# Side-chain changes in a nanobody against a DUF4398 domain-containing protein

## The starting design

The starting design is a 115-residue nanobody (VHH) modelled against a mostly helical face of a DUF4398 domain-containing protein from a Bdellovibrionales bacterium. All structures and binding outcomes here come from computer prediction, and none is measured experimentally.

Target sequence: MVALGLWGCASSPPVAEYAIARTALESAREKEAARYASGYWHRAEEYYRKGEKAFQDSDFNGARGYFERARIFAEKAENSTRLKLFQTGEGIP

Starting design: QVQLQESGGGLVQPGGSLRLSCAASGSISSIEAIGWYRQPPGKQREWVATITNEGIIIYADSVKGRFAISRDNAKNTVYLQMNDLKPEDTAVYYCNAWRRGRLSWGQGTQVTVSS

This is the structural model for those sequences.
């Protein structure tokens, strides 16, 4: 299915970016990234909150940018967490 | 995967009202956002309204004040109440849903506003 109109309109709401950012934050939270990668996690949360405010204010271009940054930092937080757990031998259940 | 089914479309006279339903066959509790879109005859599909899991509701300018989106979690259904319908509202209406970063579309329901 092709989501026509969503990809070519700058004033379109950034629903995709919102959904992907939420998923990335939830994935990182489930891995305890707030504990093991707090810097990246804090940045991700900060950008996500800014994205939500911009979304509520109908600033869709701003919200899109904030959600994209939130996703990026959530992914960094999760990756950093996995590396730390591997390096410390935290591979047990 | 979320499976979505629209219903409630039909033929209505200008100034009339219709209520569209978007029923989800899976759990709605993990859905990040549900949106309504429409494809008028011979035109590209356009965004109409969105409701997020956190309660953010936004509308396209062309429908503000006439359409209202709402959500019934007990029935796993999202509604689009359409009031003061105009011939230019004639379209196939689709709902979609984002769940866990993945997009699903319904098959559409026809709304025709004509004398």
């Amino acid at each position: 299915m092709v989501a026509l109109g969503l990809w070519g309109c700058a004033s379109s709401p950034p629903v995709a970016e919102y959904a992907i950012a939420r998923t990335a934050l939830e994935s990182a939270r489930e891995k305890e990234a707030a504990r093991y990668a707090s810097g990246y996690w804090h940045r991700a949360e900060e950008y996500y909150r800014k994205g939500e405010k911009a979304f509520q204010d109908s600033d869709f271009n701003g919200a899109r940018g904030y959600f994209e940054r939130a996703r990026i930092f959530a992914e960094k937080a999760e990756n950093s967490t996995r590396l730390k757990l591997f390096q410390t031998g935290e591979g047990i259940p | 995967q979320v499976q979505l089914q629209e219903s409630g479309g039909g033929l209505v006279q200008p100034g009339g009202s219709l209520r569209l339903s978007c029923a989800a066959s899976g759990s709605i509790s993990s859905i990040e956002a549900i949106g309504w879109y429409r494809q008028p005859p011979g035109k590209q599909r356009e965004w109409v309204a969105t409701i997020t899991n956190e309660g953010i509701i936004i509308y396209a300018d062309s429908v503000k004040g006439r359409f209202a989106i709402s959500r019934d979690n007990a029935k796993n259904t999202v509604y689009l109440q359409m009031n003061d319908l105009k011939p230019e509202d004639t379209a196939v209406y689709y709902c979609n849903a984002w769940r866990r970063g993945r997009l699903s579309w319904g098959q559409g329901t026809q709304v025709t506003v004509s004398s």

Residues are numbered sequentially along each chain, without an antibody numbering scheme. In CDR1, E32 lies against target A19 and R22 and hydrogen-bonds to target T23. In CDR2, E54 forms a salt bridge with target R22 and a hydrogen bond with target Y48, while T50, T52, I56 and I58 cover target V15, Y18, F55, Q56 and F60. Framework W47 meets target P13, and W98 of CDR3 rests on target V15, A16 and A19.

Each trial makes one change to the baseline, the best design so far, and is compared with it.

## Trial 1: N to Q at position 53

Binder N53, in CDR2, only grazes target Y18 and R22. Lengthening it to glutamine leaves predicted affinity about the same. Q53 hydrogen-bonds to target R22 and the nanobody repositions, with no evident net benefit. The baseline keeps N53.

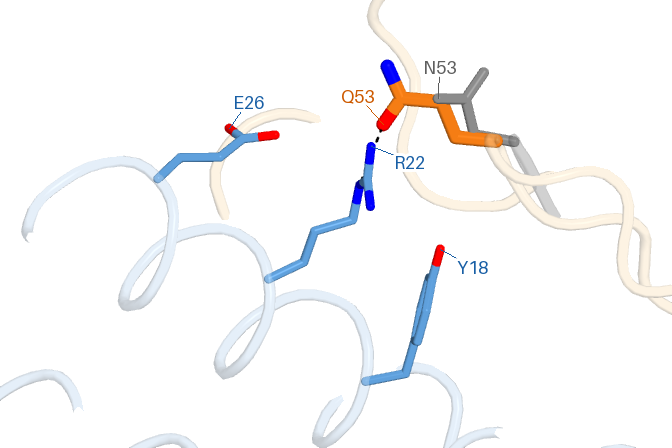
N to Q at binder position 53 beside target Y18, R22 and E26, with the old side chain gray, the new one orange and target residues blue. Each close-up shows one of several predicted models, with close polar atoms joined by dashes; the text counts only contacts that most of the models share.

## Trial 2: G to Y at position 101

G101, in the binder's CDR3, makes only marginal contact with target T23. The tyrosine variant is a better predicted binder and becomes the baseline. Its ring lies against target I20 and T23, probably covering surface that glycine leaves exposed. The nanobody also settles differently, bringing its A33 against target Y18, which may contribute.

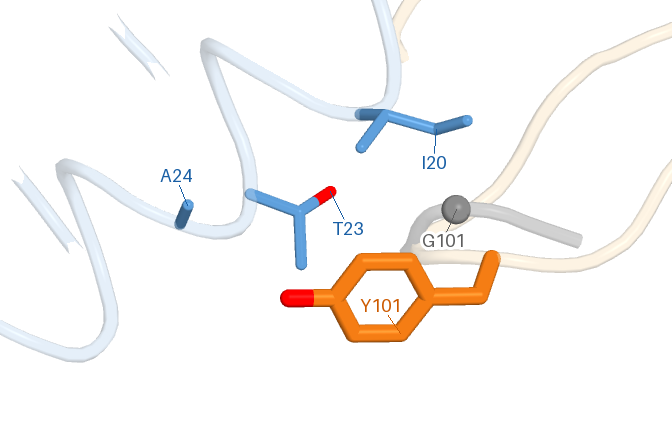
G to Y at position 101, with target I20, T23 and A24.

## Trial 3: Y to N at position 101

Asparagine replaces the binder's newly added ring over target I20 and T23. Predicted affinity decreases sharply, so Y101 stays. N101 scarcely reaches target I20, the binding orientation moves, and binder A33 leaves target Y18. A short polar side chain seems a poor cover for this largely nonpolar patch.

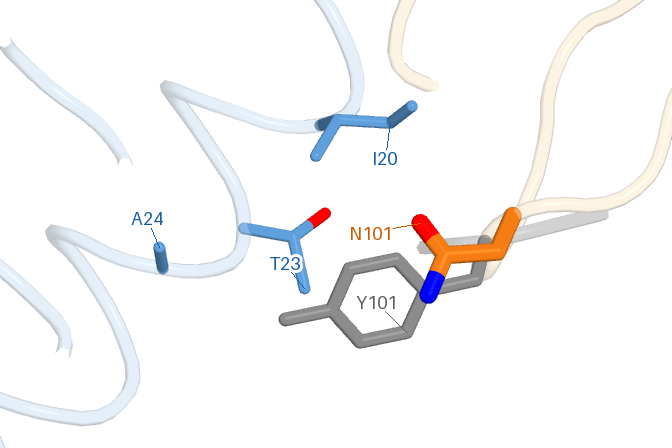
Y to N at position 101, with target I20, T23 and A24.

## Trial 4: E to D at position 32

Binder E32 touches target A19 and R22 and hydrogen-bonds to target T23. Shortening it to aspartate is predicted to strengthen binding, and the change is carried forward. D32 keeps those contacts and adds a salt bridge to target R22, while binder E54 gains a hydrogen bond to target Y18. The shorter chain appears to place its charge better for the arginine, outweighing its closeness to the like-charged target E26.

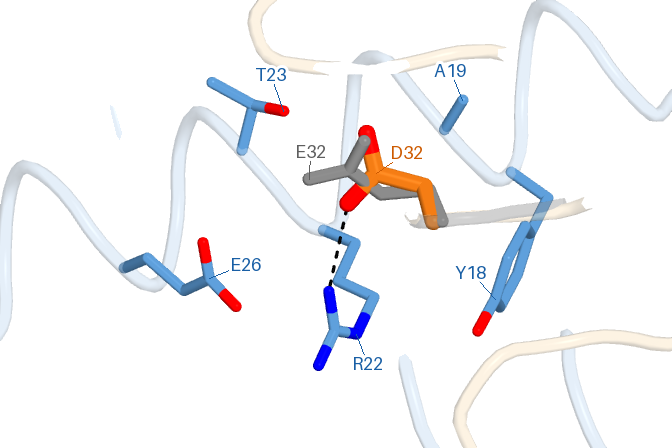
E to D at position 32, with target Y18, A19, R22, T23 and E26.

## Trial 5: E to T at position 54

Binder E54 hydrogen-bonds to target Y18 and Y48 and pairs with target R22, but sits near the negative target E52. With threonine here, the design is a poorer predicted binder, and E54 is retained. T54 hydrogen-bonds to target E52 but gives up the glutamate's bonds, and binder D32 loses its bond to target T23. Relieving the charge repulsion apparently does not repay these losses.

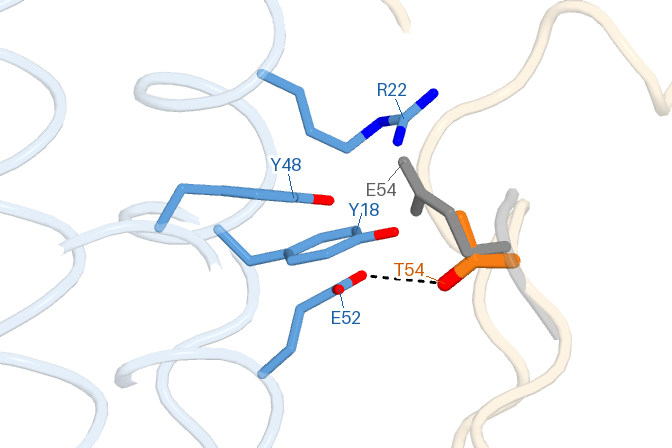
E to T at position 54, with target Y18, R22, Y48 and E52.

## Trial 6: E to Y at position 54

Tyrosine takes the place of the binder glutamate that links target Y18, R22 and Y48. The change is predicted to destabilize the complex substantially and is dropped. Y54 lies along target R22 and hydrogen-bonds to it, but cannot form a salt bridge. Binder D32 also loses packing with target R22 and its bond to target T23, suggesting that the ring disturbs neighboring polar contacts.

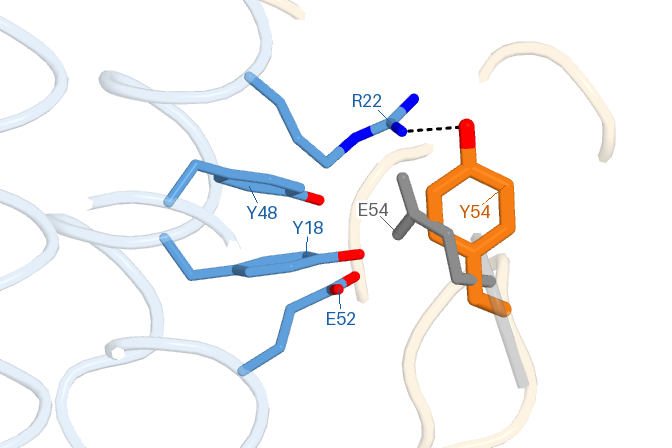
E to Y at position 54, with target Y18, R22, Y48 and E52.

## Trial 7: Y to R at position 101

Binder Y101, which covers target I20 and T23, becomes arginine. Predicted affinity decreases, and the baseline keeps tyrosine. R101 reaches the same residues and adds a salt bridge to target E75, while binder D32 loses its bond to target T23. A flexible chain probably covers the patch less well than a flat ring, and an ion pair exposed to water may return little.

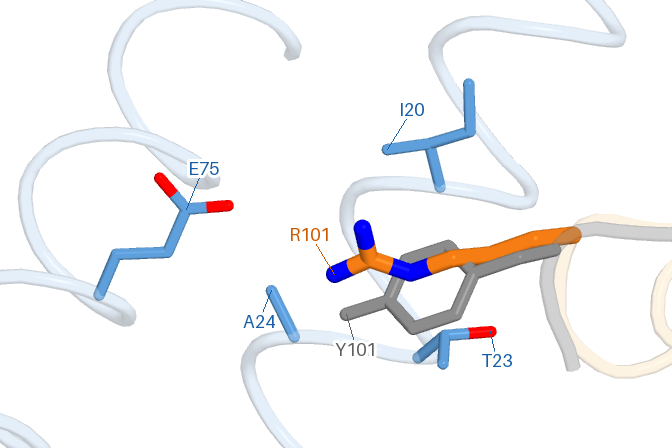
Y to R at position 101, with target I20, T23, A24 and E75.

## Trial 8: I to V at position 56

I56, in the binder's CDR2, sits against target E52, F55 and Q56. Trimming it to valine is predicted to weaken binding, so isoleucine remains. V56 no longer reaches target E52, and binder D32 loses packing with target R22. Either loss could matter in this baseline.

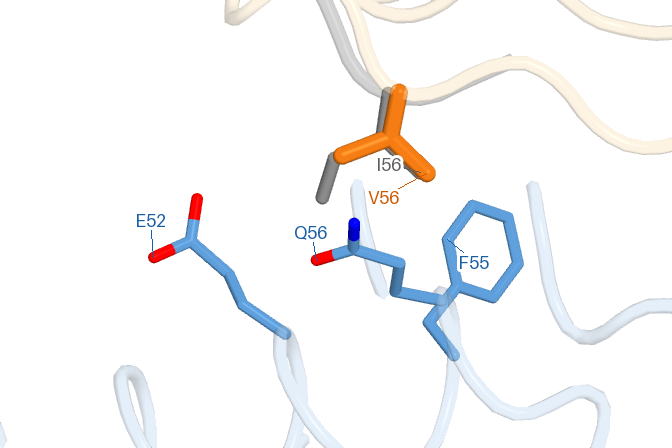
I to V at position 56, with target E52, F55 and Q56.

## Trial 9: E to L at position 54

Leucine, similar in size but nonpolar, replaces the binder glutamate bonded to target Y18, R22 and Y48. The result is a much poorer predicted binder and is set aside. L54 only brushes target Y18 and E52, and the binder's D32 and A33 lose contacts too. The likely cause is that a hydrocarbon offers nothing to the surrounding hydroxyl and charged groups.

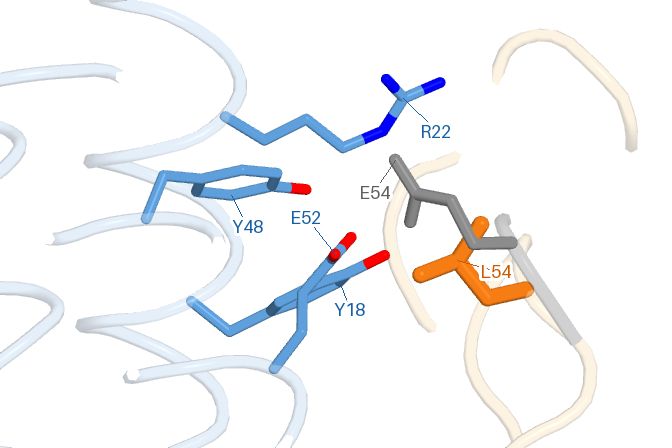
E to L at position 54, with target Y18, R22, Y48 and E52.

## Trial 10: T to Y at position 52

Binder T52, in CDR2, lies against the rings of target Y18 and F55. Tyrosine here is predicted to weaken binding greatly and is not kept. The variant has no reliably modelled placement, so its contacts cannot be described. The ring may simply be too large for the space.

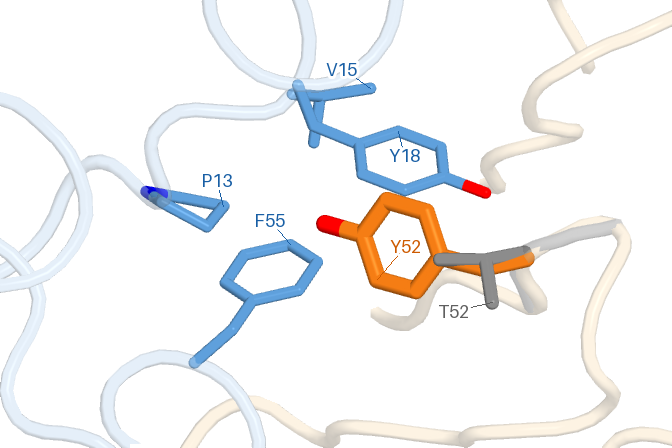
T to Y at position 52, with the variant laid onto the baseline's pose beside target P13, V15, Y18 and F55.

## Trial 11: E to I at position 54

Isoleucine is substituted for binder E54, the partner of target Y18, R22 and Y48. Predicted affinity decreases steeply, leaving the baseline unchanged. I54 rests against target E52 without any polar bonds, and binder D32 and A33 lose their contacts with target T23 and Y18, respectively. As with threonine, tyrosine and leucine, the missing carboxylate is the likeliest explanation.

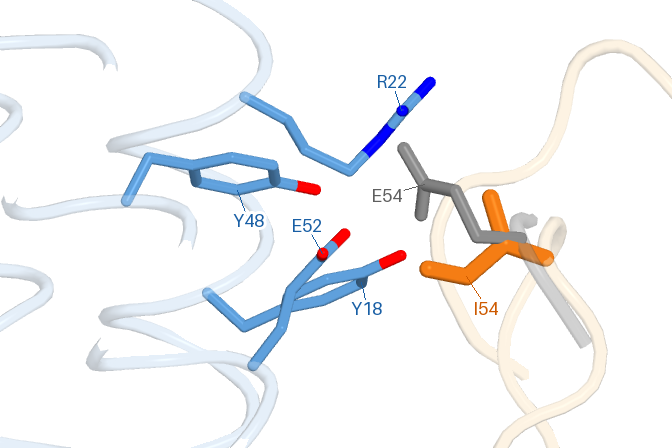
E to I at position 54, with target Y18, R22, Y48 and E52.

## Trial 12: N to R at position 53

In the present baseline, binder N53 lies against target R22 and hydrogen-bonds to it. Arginine is predicted to destabilize the complex, and N53 stays. R53 still touches target R22, but the hydrogen bond gives way to neighboring positive charges that probably repel.

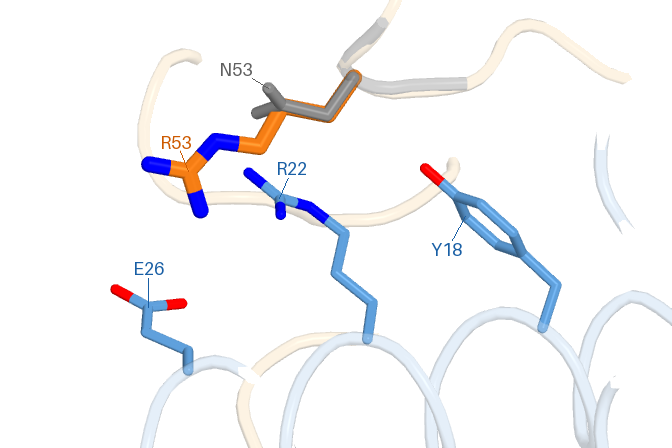
N to R at position 53, with target Y18, R22 and E26.

## Trial 13: N to D at position 53

Aspartate puts a negative charge where binder N53 hydrogen-bonds to target R22. This variant is a far poorer predicted binder and is discarded. D53 does form a salt bridge with target R22, but binder D32 loses its bond to target T23 and binder I58 leaves target P13. The binder's D32 and E54 already pair with that arginine, so another acid may crowd negative charge around it.

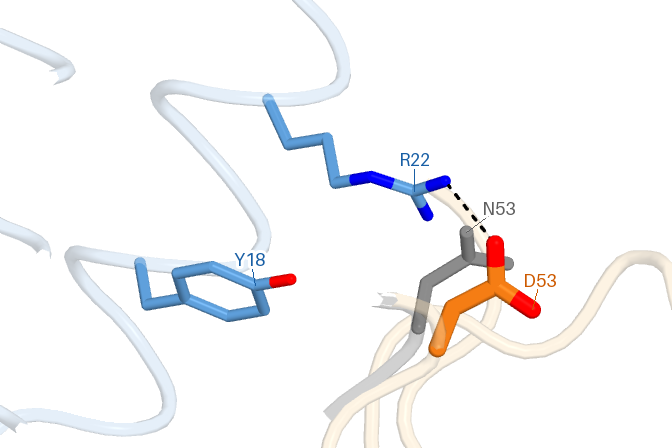
N to D at position 53, with target Y18 and R22.

## Trial 14: T to L at position 52

Leucine replaces binder T52 against target Y18 and F55. Predicted affinity increases, and L52 joins the baseline. It touches the same rings, and the backbone of binder N53 gains a hydrogen bond to target Y18. A medium-sized nonpolar side chain probably fills this aromatic niche better than threonine, without tyrosine's bulk.

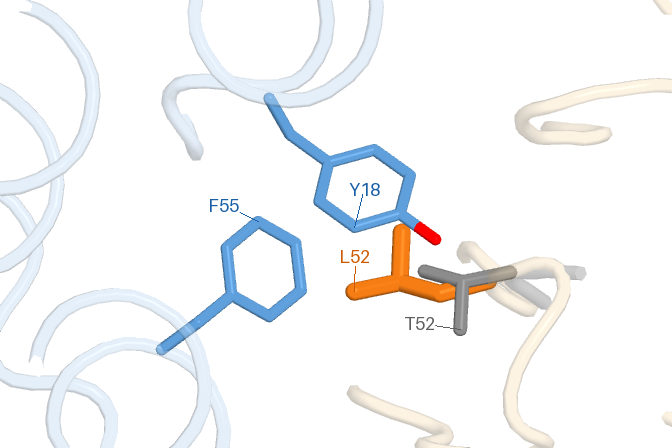
T to L at position 52, with target Y18 and F55.

## Trial 15: N to L at position 53

Binder N53 now hydrogen-bonds to target Y18 through its backbone, besides touching and bonding to target R22. The change to leucine is predicted to weaken binding and is not adopted. L53 stays against target R22, but both hydrogen bonds disappear, suggesting that shape alone is insufficient here.

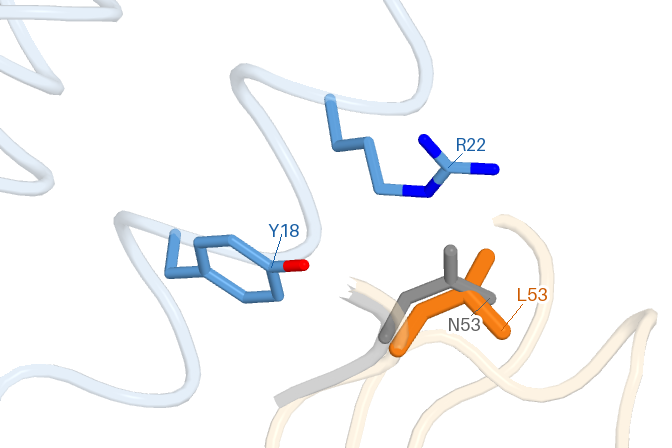
N to L at position 53, with target Y18 and R22.

## Trial 16: D to P at position 32

Proline replaces binder D32, which touches target A19 and forms a salt bridge with target R22, close to target E26. A large drop in predicted affinity keeps D32 in place. P32 contacts target Y18, A19 and R22, but the salt bridge is gone, as are binder N53's hydrogen bonds. Losing the charge probably matters, and proline's rigid backbone may add strain.

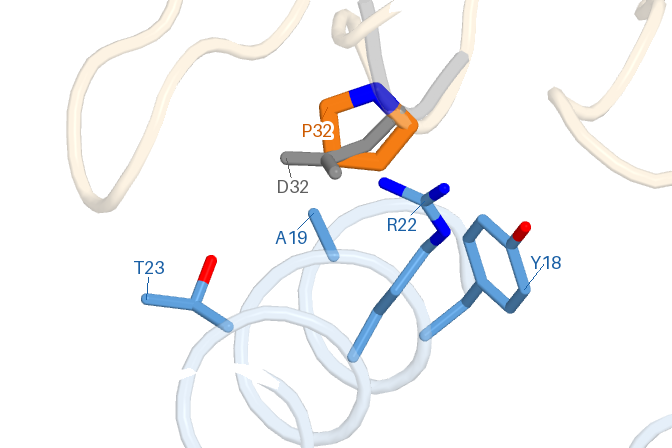
D to P at position 32, with target Y18, A19, R22 and T23.

## Trial 17: N to E at position 53

Binder N53, hydrogen-bonded to target Y18 and R22, is changed to glutamate. The change is predicted to destabilize the complex markedly, and the baseline stands. E53 trades those bonds for a salt bridge with target R22. Since glutamine was tolerated in the starting design, the added charge seems more at fault than the length.

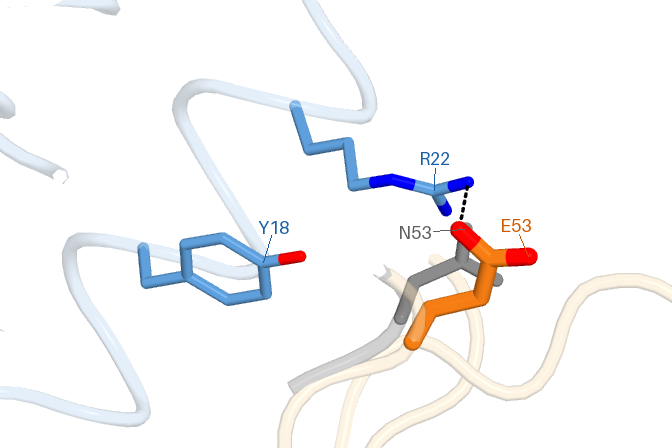
N to E at position 53, with target Y18 and R22.

## Trial 18: I to V at position 56

Valine is tried again, now with L52 in the binder and with its I56 touching target E52 and Q56. Predicted affinity is essentially unchanged, and I56 is kept. V56 again loses target E52, but this time binder D32 keeps its packing. The cost of shortening this side chain seems to depend on its surroundings.

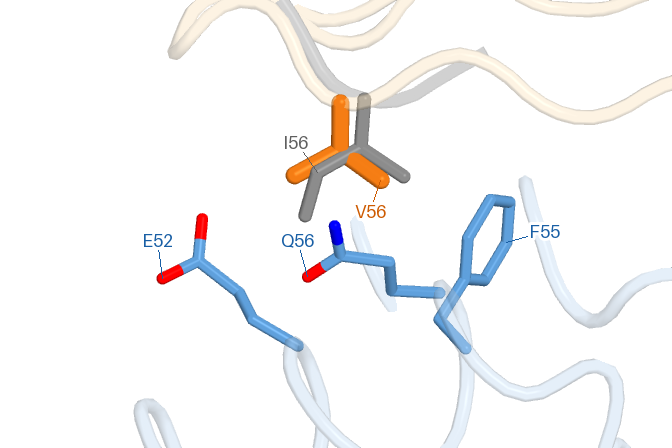
I to V at position 56, with target E52, F55 and Q56.

## Trial 19: N to D at position 53

Aspartate is revisited in the L52 baseline, where binder N53 bonds to target Y18 and R22. It is predicted to weaken binding severely, so N53 remains. D53 pairs with target R22 at the expense of the asparagine's hydrogen bonds. Excess negative charge around that arginine is again a plausible cause.

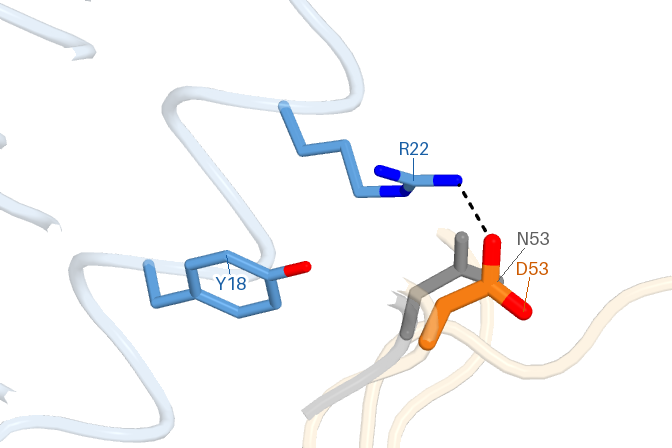
N to D at position 53, with target Y18 and R22.

## The final design

The best design, from trial 14, carries E to D at position 32, T to L at position 52 and G to Y at position 101. It is a far better predicted binder than the start, and its interface is modelled with confidence.

Final design: QVQLQESGGGLVQPGGSLRLSCAASGSISSIDAIGWYRQPPGKQREWVATILNEGIIIYADSVKGRFAISRDNAKNTVYLQMNDLKPEDTAVYYCNAWRRYRLSWGQGTQVTVSS

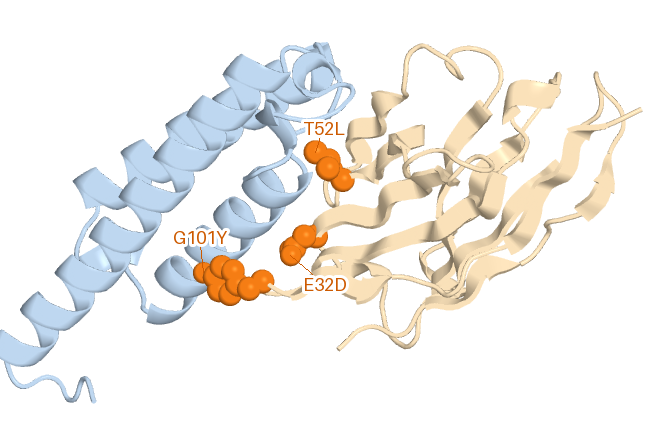
The whole final complex, with the target pale blue, the binder pale orange and the side chains that differ from the start as orange spheres.

## What this target wants from a binder

The predictions favor a specific polar arrangement around target R22. It consists of a short acid at binder position 32, a neutral amide at 53, and a glutamate at 54 that also reaches target Y18 and Y48. Both acids are favored despite the nearby target E26 and E52.

Around this center, the predictions favor well-fitted nonpolar contacts: leucine at binder position 52 against target Y18 and F55, and tyrosine at 101 over target I20 and T23. Isoleucine at 56 does at least as well as valine. Binder A33, W47, T50, I58 and W98 complete the interface, although no trial varies them.

The predictions disfavor replacing the binder's E54, and placing a charge or leucine at 53, proline at 32, tyrosine at 52, or glycine, asparagine or arginine at 101. A new salt bridge is no guarantee of higher predicted affinity, as the trials at positions 53 and 101 show.